Calcium-binding protein L from Dictyostelium discoideum posed a problem of fitting one nonpolar surface to another. Its largely helical site mixed aliphatic and aromatic side chains with scattered polar and charged ones, so a partner had to bury hydrocarbon without crowding it or stranding polar groups away from water. The partner examined here was a 66-residue minibinder of two helices joined by a loop.

Target sequence: GQGNSKLSSDDIKKIMSKTNYTSEQVSQILKDYQSVNQDSKGLSLEEFKSFFSIRFKDYDDASILHMFKIFDSDKNGRISFKEFVGALFIITKSPVSDKLSFLFDMFDRDLNGYLDLEESYNILKLALNTSVGLGFDVSQAGSFAEGLLNSMNRNSHGGITKEEFIKKASVNDTFVRMLCLYQSYDTLLY

Starting binder sequence: MKKTKSQKMLENLKDIIRVFLSLLKKLLEKGPEPTEDEQFNLIVLALIVLNNYFLLYKEKKKEENQ

Predicted complex (target, then binder):
């Protein structure tokens, strides 16, 4: 590519107005992006993996690939700096509804706007396993999770639409408060 | 007696897990199949637990490297 990647002060101001990042944060994000982006055409999957493997060592390859597809909004197989900063902002500083949208998309593996029964069950099982790892007794909860899946499978639509998820979760004070307690994702990334 | 950021985050995550497990226990004791709203709330709480666990783990790794 030609005439790429070098950000003007106008480009930086535009990113800052859309994301609420400071000039120093944008400069640091750009520096990190450029350290892994070899050809200035946008991050390839391998460059994205390299960036996130350093920062998110417990993510498996399938999860990283799924995140790549979310970040690659124009589906050209590359993540531009603009796309990269936009996704980081959604993760760290965006309104609650945008955070919920991103969280939903992380588990909606086929990006069809719908969490099916299998995806919902896996989310529940992961949360139970996390609870056990932190010392909680969940001995009866495993059989309940299987019963819940069977119940959702019977005579209901099973699963959750993205619109329903965002609408209901964003007006629930308890969920919003819990989600916003750790709003400073930039302490993990920047 | 000042707690680190990760220690505060761990306490908050444990509180979130107690809310999550409390809902599970209520649904187990209630008996009949949970409503759509109850199923929804449970899945959202599970997602919130996982999100907060990620943040805690990364903060712990950051503190270990300091």
């Amino acid at each position: 590519g030609q005439g790429n990647s070098k950000l003007s002060s106008d480009d930086i101001k535009k990113i800052m107005s859309k994301t609420n990042y400071t000039s120093e944060q944008v400069s640091q994000i750009l520096k990190d992006y450029q350290s892994v982006n070899q050809d200035s055409k946008g991050l390839s999957l391998e460059e994205f993996k390299s960036f996130f493997s350093i920062r998110f060592k417990d993510y498996d390859d399938a999860s990283i690939l799924h995140m790549f597809k979310i970040f690659d909004s124009d589906k050209n197989g590359r993540i531009s700096f603009k796309e990269f900063v936009g996704a980081l902002f959604i993760i760290t500083k965006s309104p609650v509804s945008d955070k919920l949208s991103f969280l939903f998309d992380m588990f909606d593996r086929d990006l069809n706007g719908y969490l099916d029964l299998e995806e919902s069950y896996n989310i529940l099982k992961l949360a139970l396993n996390t609870s056990v790892g932190l010392g909680f007794d969940v001995s009866q909860a495993g059989s309940f999770a299987e019963g819940l899946l069977n119940s959702m499978n019977r005579n209901s639509h099973g699963g959750i639409t993205k619109e329903e998820f965002i609408k209901k979760a964003s007006v629930n004070d308890t969920f919003v408060r819990m989600l916003c307690l750790y709003q400073s994702y930039d302490t993990l990334l920047y | 007696m000042k707690k680190t950021k990760s220690q505060k985050m761990l306490e908050n995550l444990k509180d979130i897990i107690r809310v999550f497990l409390s809902l599970l226990k209520k649904l187990l004791e209630k008996g009949p199949e949970p409503t759509e709203d109850e199923q929804f709330n449970l899945i959202v709480l599970a997602l919130i637990v996982l999100n907060n666990y990620f943040l805690l783990y990364k903060e712990k790794k950051k503190e270990e490297n300091q």

All structures and changes in binding were computed, not measured. Each trial was compared with the incumbent, the best design up to that point.

The first variant, I43F with E59V in the second helix, showed essentially unchanged predicted binding. Binder I43 had lain against target S120, L124 and I160; phenylalanine gave up L124 and added L115, I123 and F165. Valine met target L189, where glutamate had only grazed T187 and L188. Binder F40 and A46, however, lost target I160 and I123 respectively, suggesting that the ring partly took over its neighbours' contacts. Neither substitution was kept.

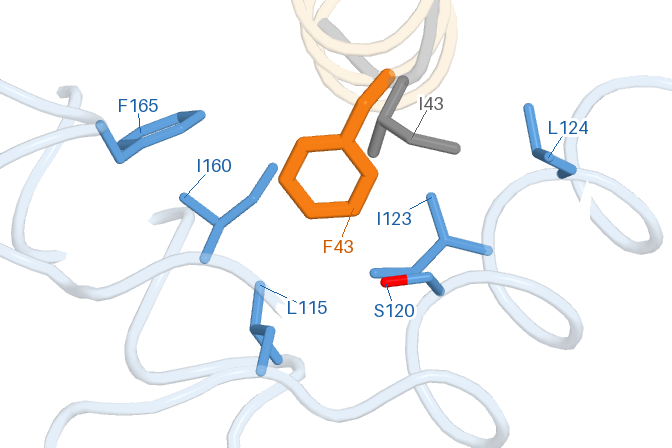
I43F, with the old side chain in gray, the new one in orange, and target residues including L115, S120, I123, I160 and F165 in blue. In every panel, a dashed line is a polar contact in that particular model; the discussion ignores those that don't recur across predictions.

With Y57E and K61F, late in the second helix, the binder was predicted to bind more readily. Neither original residue had made steady contact. The new phenylalanine rested on target V36, S50 and F51, while the glutamate only brushed F52 and S53. Covering an additional nonpolar patch was the likelier explanation, although the trial did not separate the substitutions. Both entered the incumbent.

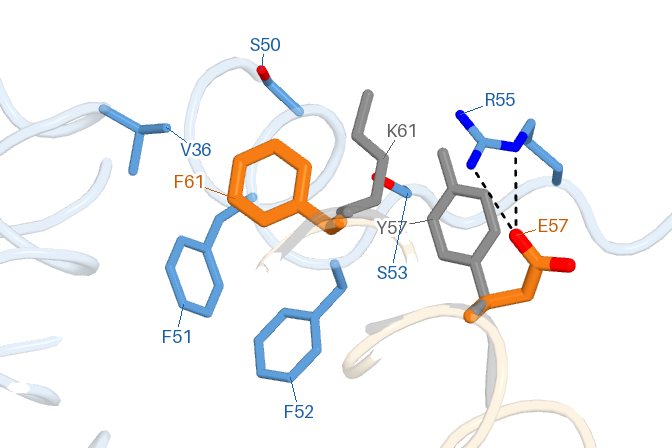
Y57E and K61F near target V36, S50, F51, F52 and S53, with the old binder superimposed on the new pose.

I43W left predicted affinity about where it was. Tryptophan preserved the isoleucine's contacts with target S120, L124 and I160 and extended to M152 and G159. As with phenylalanine, the site seemed to accommodate a ring without rewarding it, and isoleucine stayed.

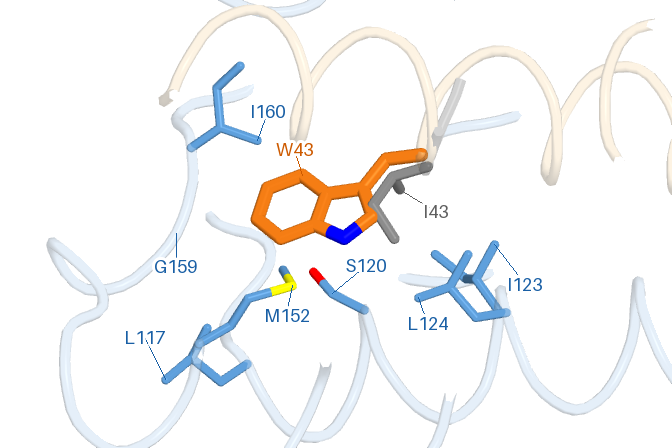
I43W among target S120, L124, M152, G159 and I160.

The F61L variant showed little change in computed binding. Leucine held on to target F51 but no longer reached V36 or S50. A smaller hydrophobic side chain thus appeared sufficient, with aromaticity itself unnecessary. The incumbent retained F61.

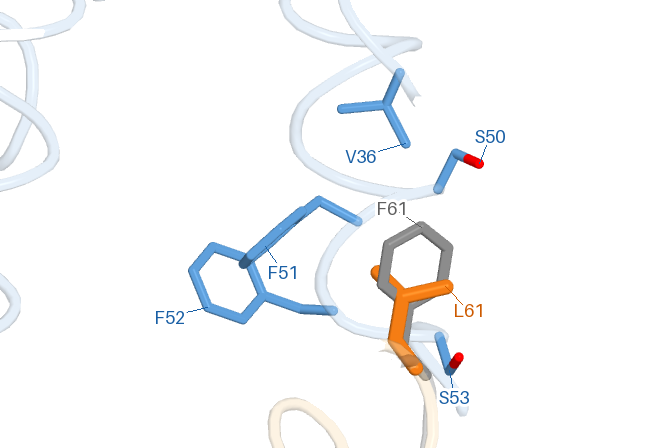
F61L beside target V36, S50 and F51.

After K58I, in the same stretch of helix, the binder was expected to engage the target more readily. Lysine had leaned on target Y190, whereas isoleucine lightly touched L88 and L189. Elsewhere, binder N52 gained a hydrogen bond to the backbone of target M178, and binder E57 settled against target R55 and F56. The isoleucine's own contacts hardly explained the gain; removing a charge near leucines, or reseating the helix, may have contributed. K58I was carried forward.

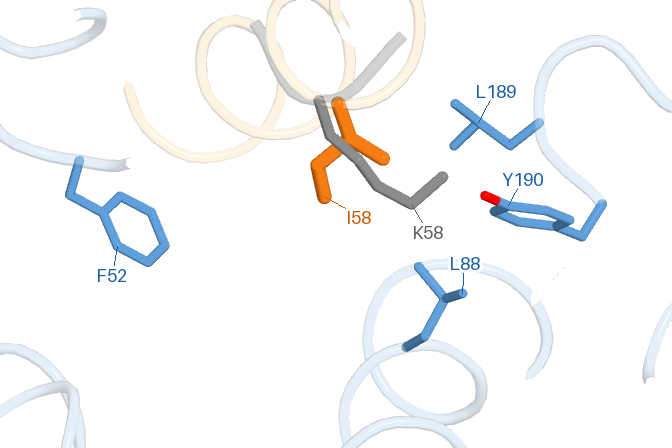
K58I with target F52, L88, L189 and Y190.

Combining E33K in the loop with N41S in the second helix left modelled affinity much as it was. Glutamate had formed hydrogen bonds with target S151 and N155 and a salt bridge with R154; lysine kept only the bond to N155. Serine scarcely reached target F175, on which asparagine had rested. The lost interactions may have been worth little, as exposed polar contacts compete with water, or new contacts further along the helix may have offset them. The pair was set aside.

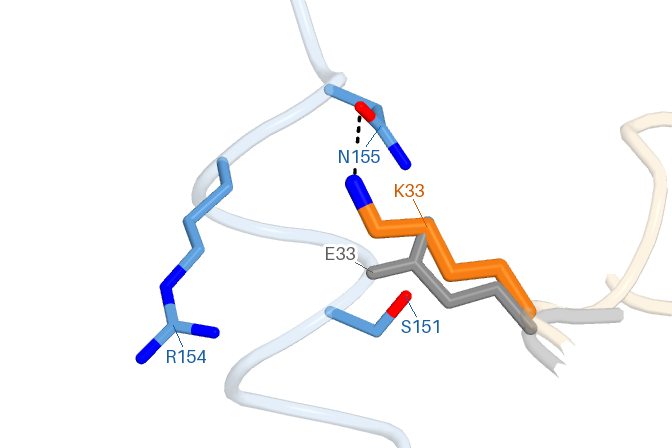
E33K facing target S151, R154 and N155.

The variant carrying Q39Y and L47M, both in the second helix, showed similar predicted binding to the incumbent. Glutamine had touched target M152 alone, while tyrosine also reached L117, S120 and I160 and hydrogen-bonded to S120. Methionine reproduced the leucine's packing with target L103, F107, I123 and F165 and added L115. Losses elsewhere, including binder F40 against target A169, possibly balanced these gains. The incumbent stood.

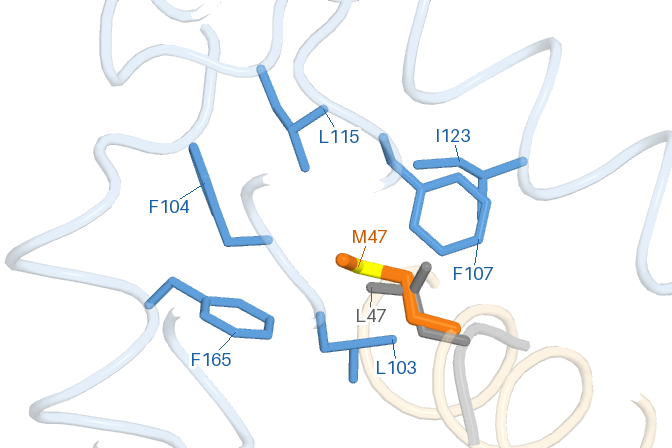
L47M among target L103, F107, L115, I123 and F165.

Given L50I and Y53H, midway along the second helix, the binder was predicted to associate more readily. Isoleucine met the same target residues as leucine: F107, I123, L126 and A127. Histidine kept the tyrosine's contacts with target F56 and T130 but lost its hydrogen bond to the R55 backbone. These contacts did not account for the improvement. A subtly better fit was plausible, since binder V49 gained target T130 and binder N51 gained target L179, but neither substitution could be credited alone. Both were adopted.

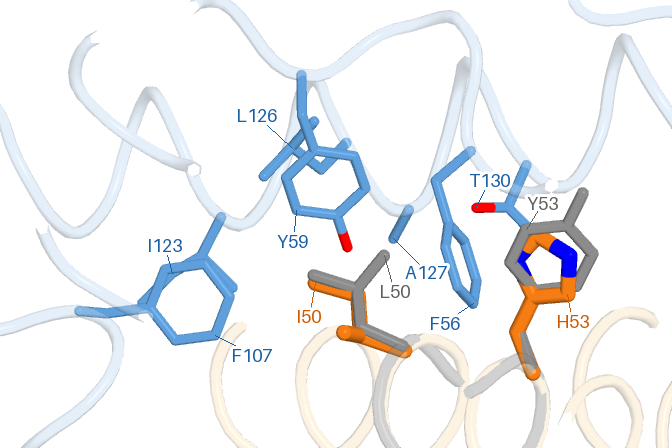
L50I and Y53H with target F56, F107, I123, L126, A127 and T130.

L28M in the first helix, together with V44F in the second, left predicted affinity essentially unaltered. Methionine added target Q140 to the leucine's contact with F144, and phenylalanine added target L100 to the valine's contacts with A169 and F175. Meanwhile binder M9 and I16 lost target L188 and M178 respectively. The larger side chains seemed to redistribute packing without improving it, and neither was retained.

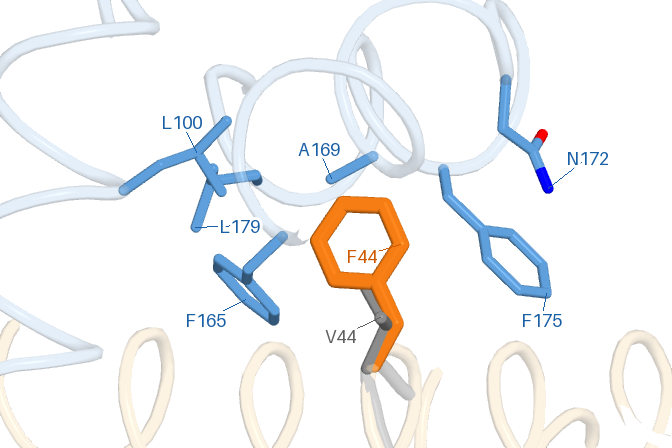
V44F near target L100, A169 and F175.

The double charge reversal E33K and E57K showed no appreciable change in computed binding. In the loop, lysine forfeited the glutamate's polar bonds to target S151, R154 and N155 and merely skimmed S151. Binder residue 57 shifted from target R55 and F56 to F52 and S53, forming a hydrogen bond to the S53 backbone and a salt bridge with D58. With partners of either sign nearby, this position apparently tolerated either charge. Both glutamates remained in the incumbent.

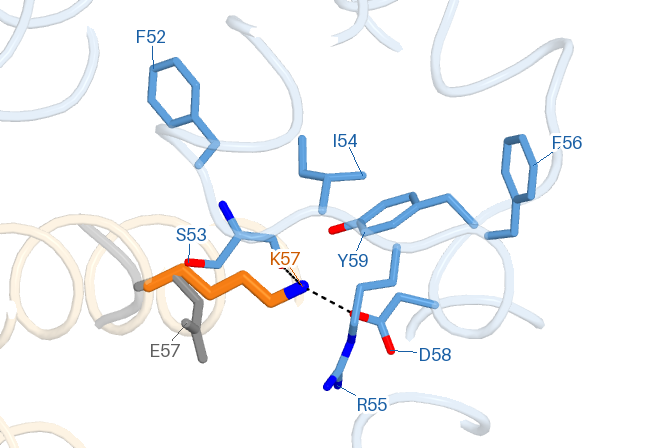
E57K beside target F52, S53, R55, F56 and D58.

With V49I, in the middle of the second helix, the binder was predicted to bind less readily. Both side chains sat against target A127 and T130, so the extra carbon found no new partner, while binder K5 and E33 lost hydrogen bonds to target T187 and N155 respectively. The helices perhaps approached too closely here to admit more bulk, although the contacts did not establish a clash. Valine was kept.

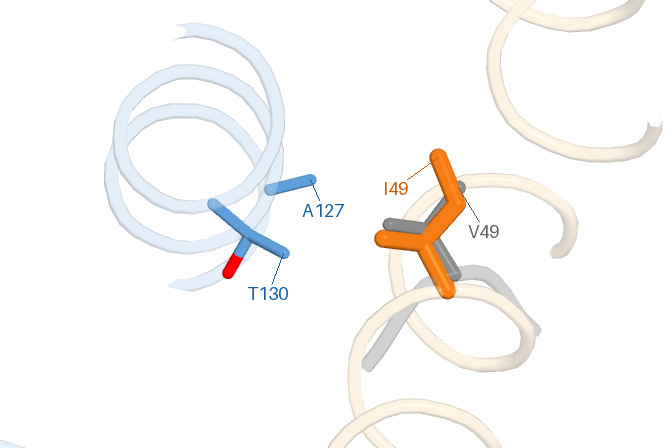
V49I against target A127 and T130.

V19S, in the first helix, left expected affinity roughly intact. Valine had packed against target M178, which the smaller, polar serine only just reached. That contact was probably peripheral, making its nonpolar character dispensable. The substitution was not taken forward.

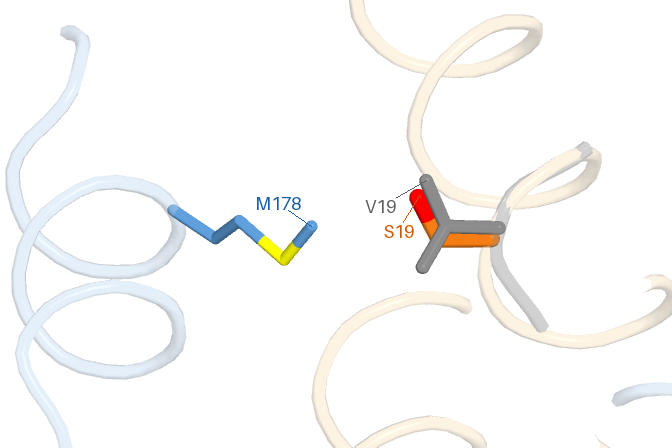
V19S next to target M178.

The variant with I48Y and I50S, both central in the second helix, showed reduced predicted binding. Tyrosine retained the isoleucine's contacts with target F175, M178 and L179, added L100 and L103, and hydrogen-bonded to the F175 backbone. Serine kept target F107 but lost I123, L126 and A127. Leaving that hydrophobic patch poorly filled was a likely cost, though crowding by the tyrosine could not be excluded. Both isoleucines stayed.

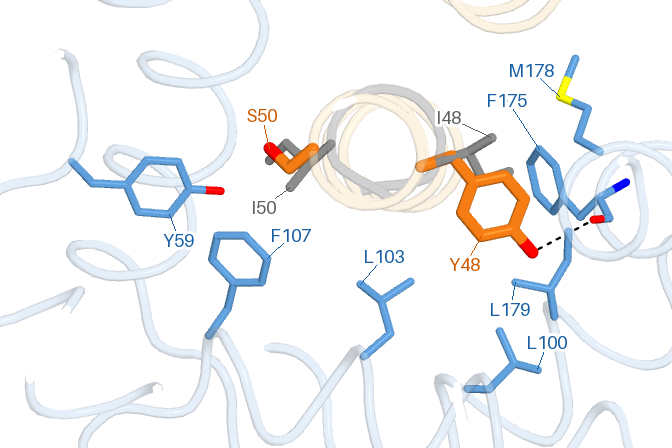
I48Y and I50S among target L100, L103, F107, F175, M178 and L179.

After F61K and N65Y, near its C terminus, the binder was expected to bind less readily. Lysine still touched target V36 and F51 but lost the phenylalanine's contact with D32. Tyrosine lay on target S35 without the hydrogen bonds that asparagine had made to D32 and S35. A penalty for placing charge on the nonpolar patch would fit the earlier results with phenylalanine and leucine, but the lost hydrogen bonds may have mattered too. The pair was rejected.

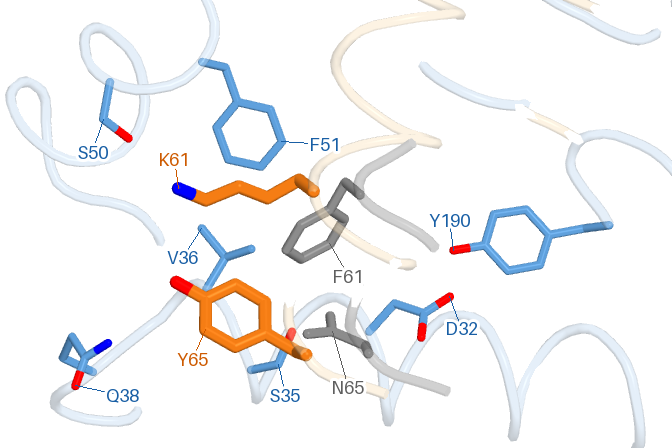
F61K and N65Y near target D32, S35, V36 and F51.

The best design overall was therefore the incumbent from the eighth trial, carrying L50I, Y53H, Y57E, K58I and K61F. Its predicted binding was far better than that of the starting design, and its interface was modelled with confidence.

Final binder sequence: MKKTKSQKMLENLKDIIRVFLSLLKKLLEKGPEPTEDEQFNLIVLALIVINNHFLLEIEKFKEENQ

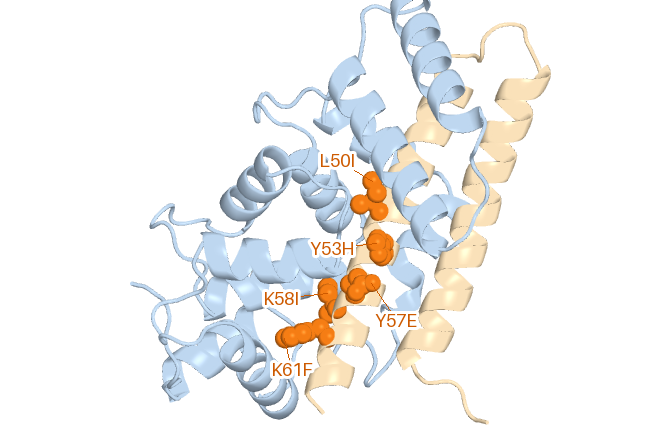
The whole final complex, with the target in pale blue, the binder in pale orange, and side chains that differ from the start as orange spheres.

Taken together, the predictions favored a long, closely fitted hydrophobic face on the binder's second helix. Binder F40, I43, V44, L47, I48 and I50 covered the target surface around F107, I123, F165 and F175, and binder F54 and L55 continued the stripe. From the first helix, I17, F20, L21 and L24 covered a patch that included target L124, F136 and F144. The preferred designs had a compact valine at binder position 49, isoleucine at 50 paired with histidine at 53, isoleucine at 58, and phenylalanine or leucine at 61 against target F51, with a hydrogen-bonding asparagine at 65.

Binder positions 33 and 57 accepted either charge, and 19 and 41 accepted serine, while larger side chains at 28, 39, 43 and 44 added contacts without predicted benefit in the combinations tried. The predictions argued against extra bulk at 49, a small polar residue at 50 combined with tyrosine at 48, and lysine at 61 combined with the loss of hydrogen bonding at 65.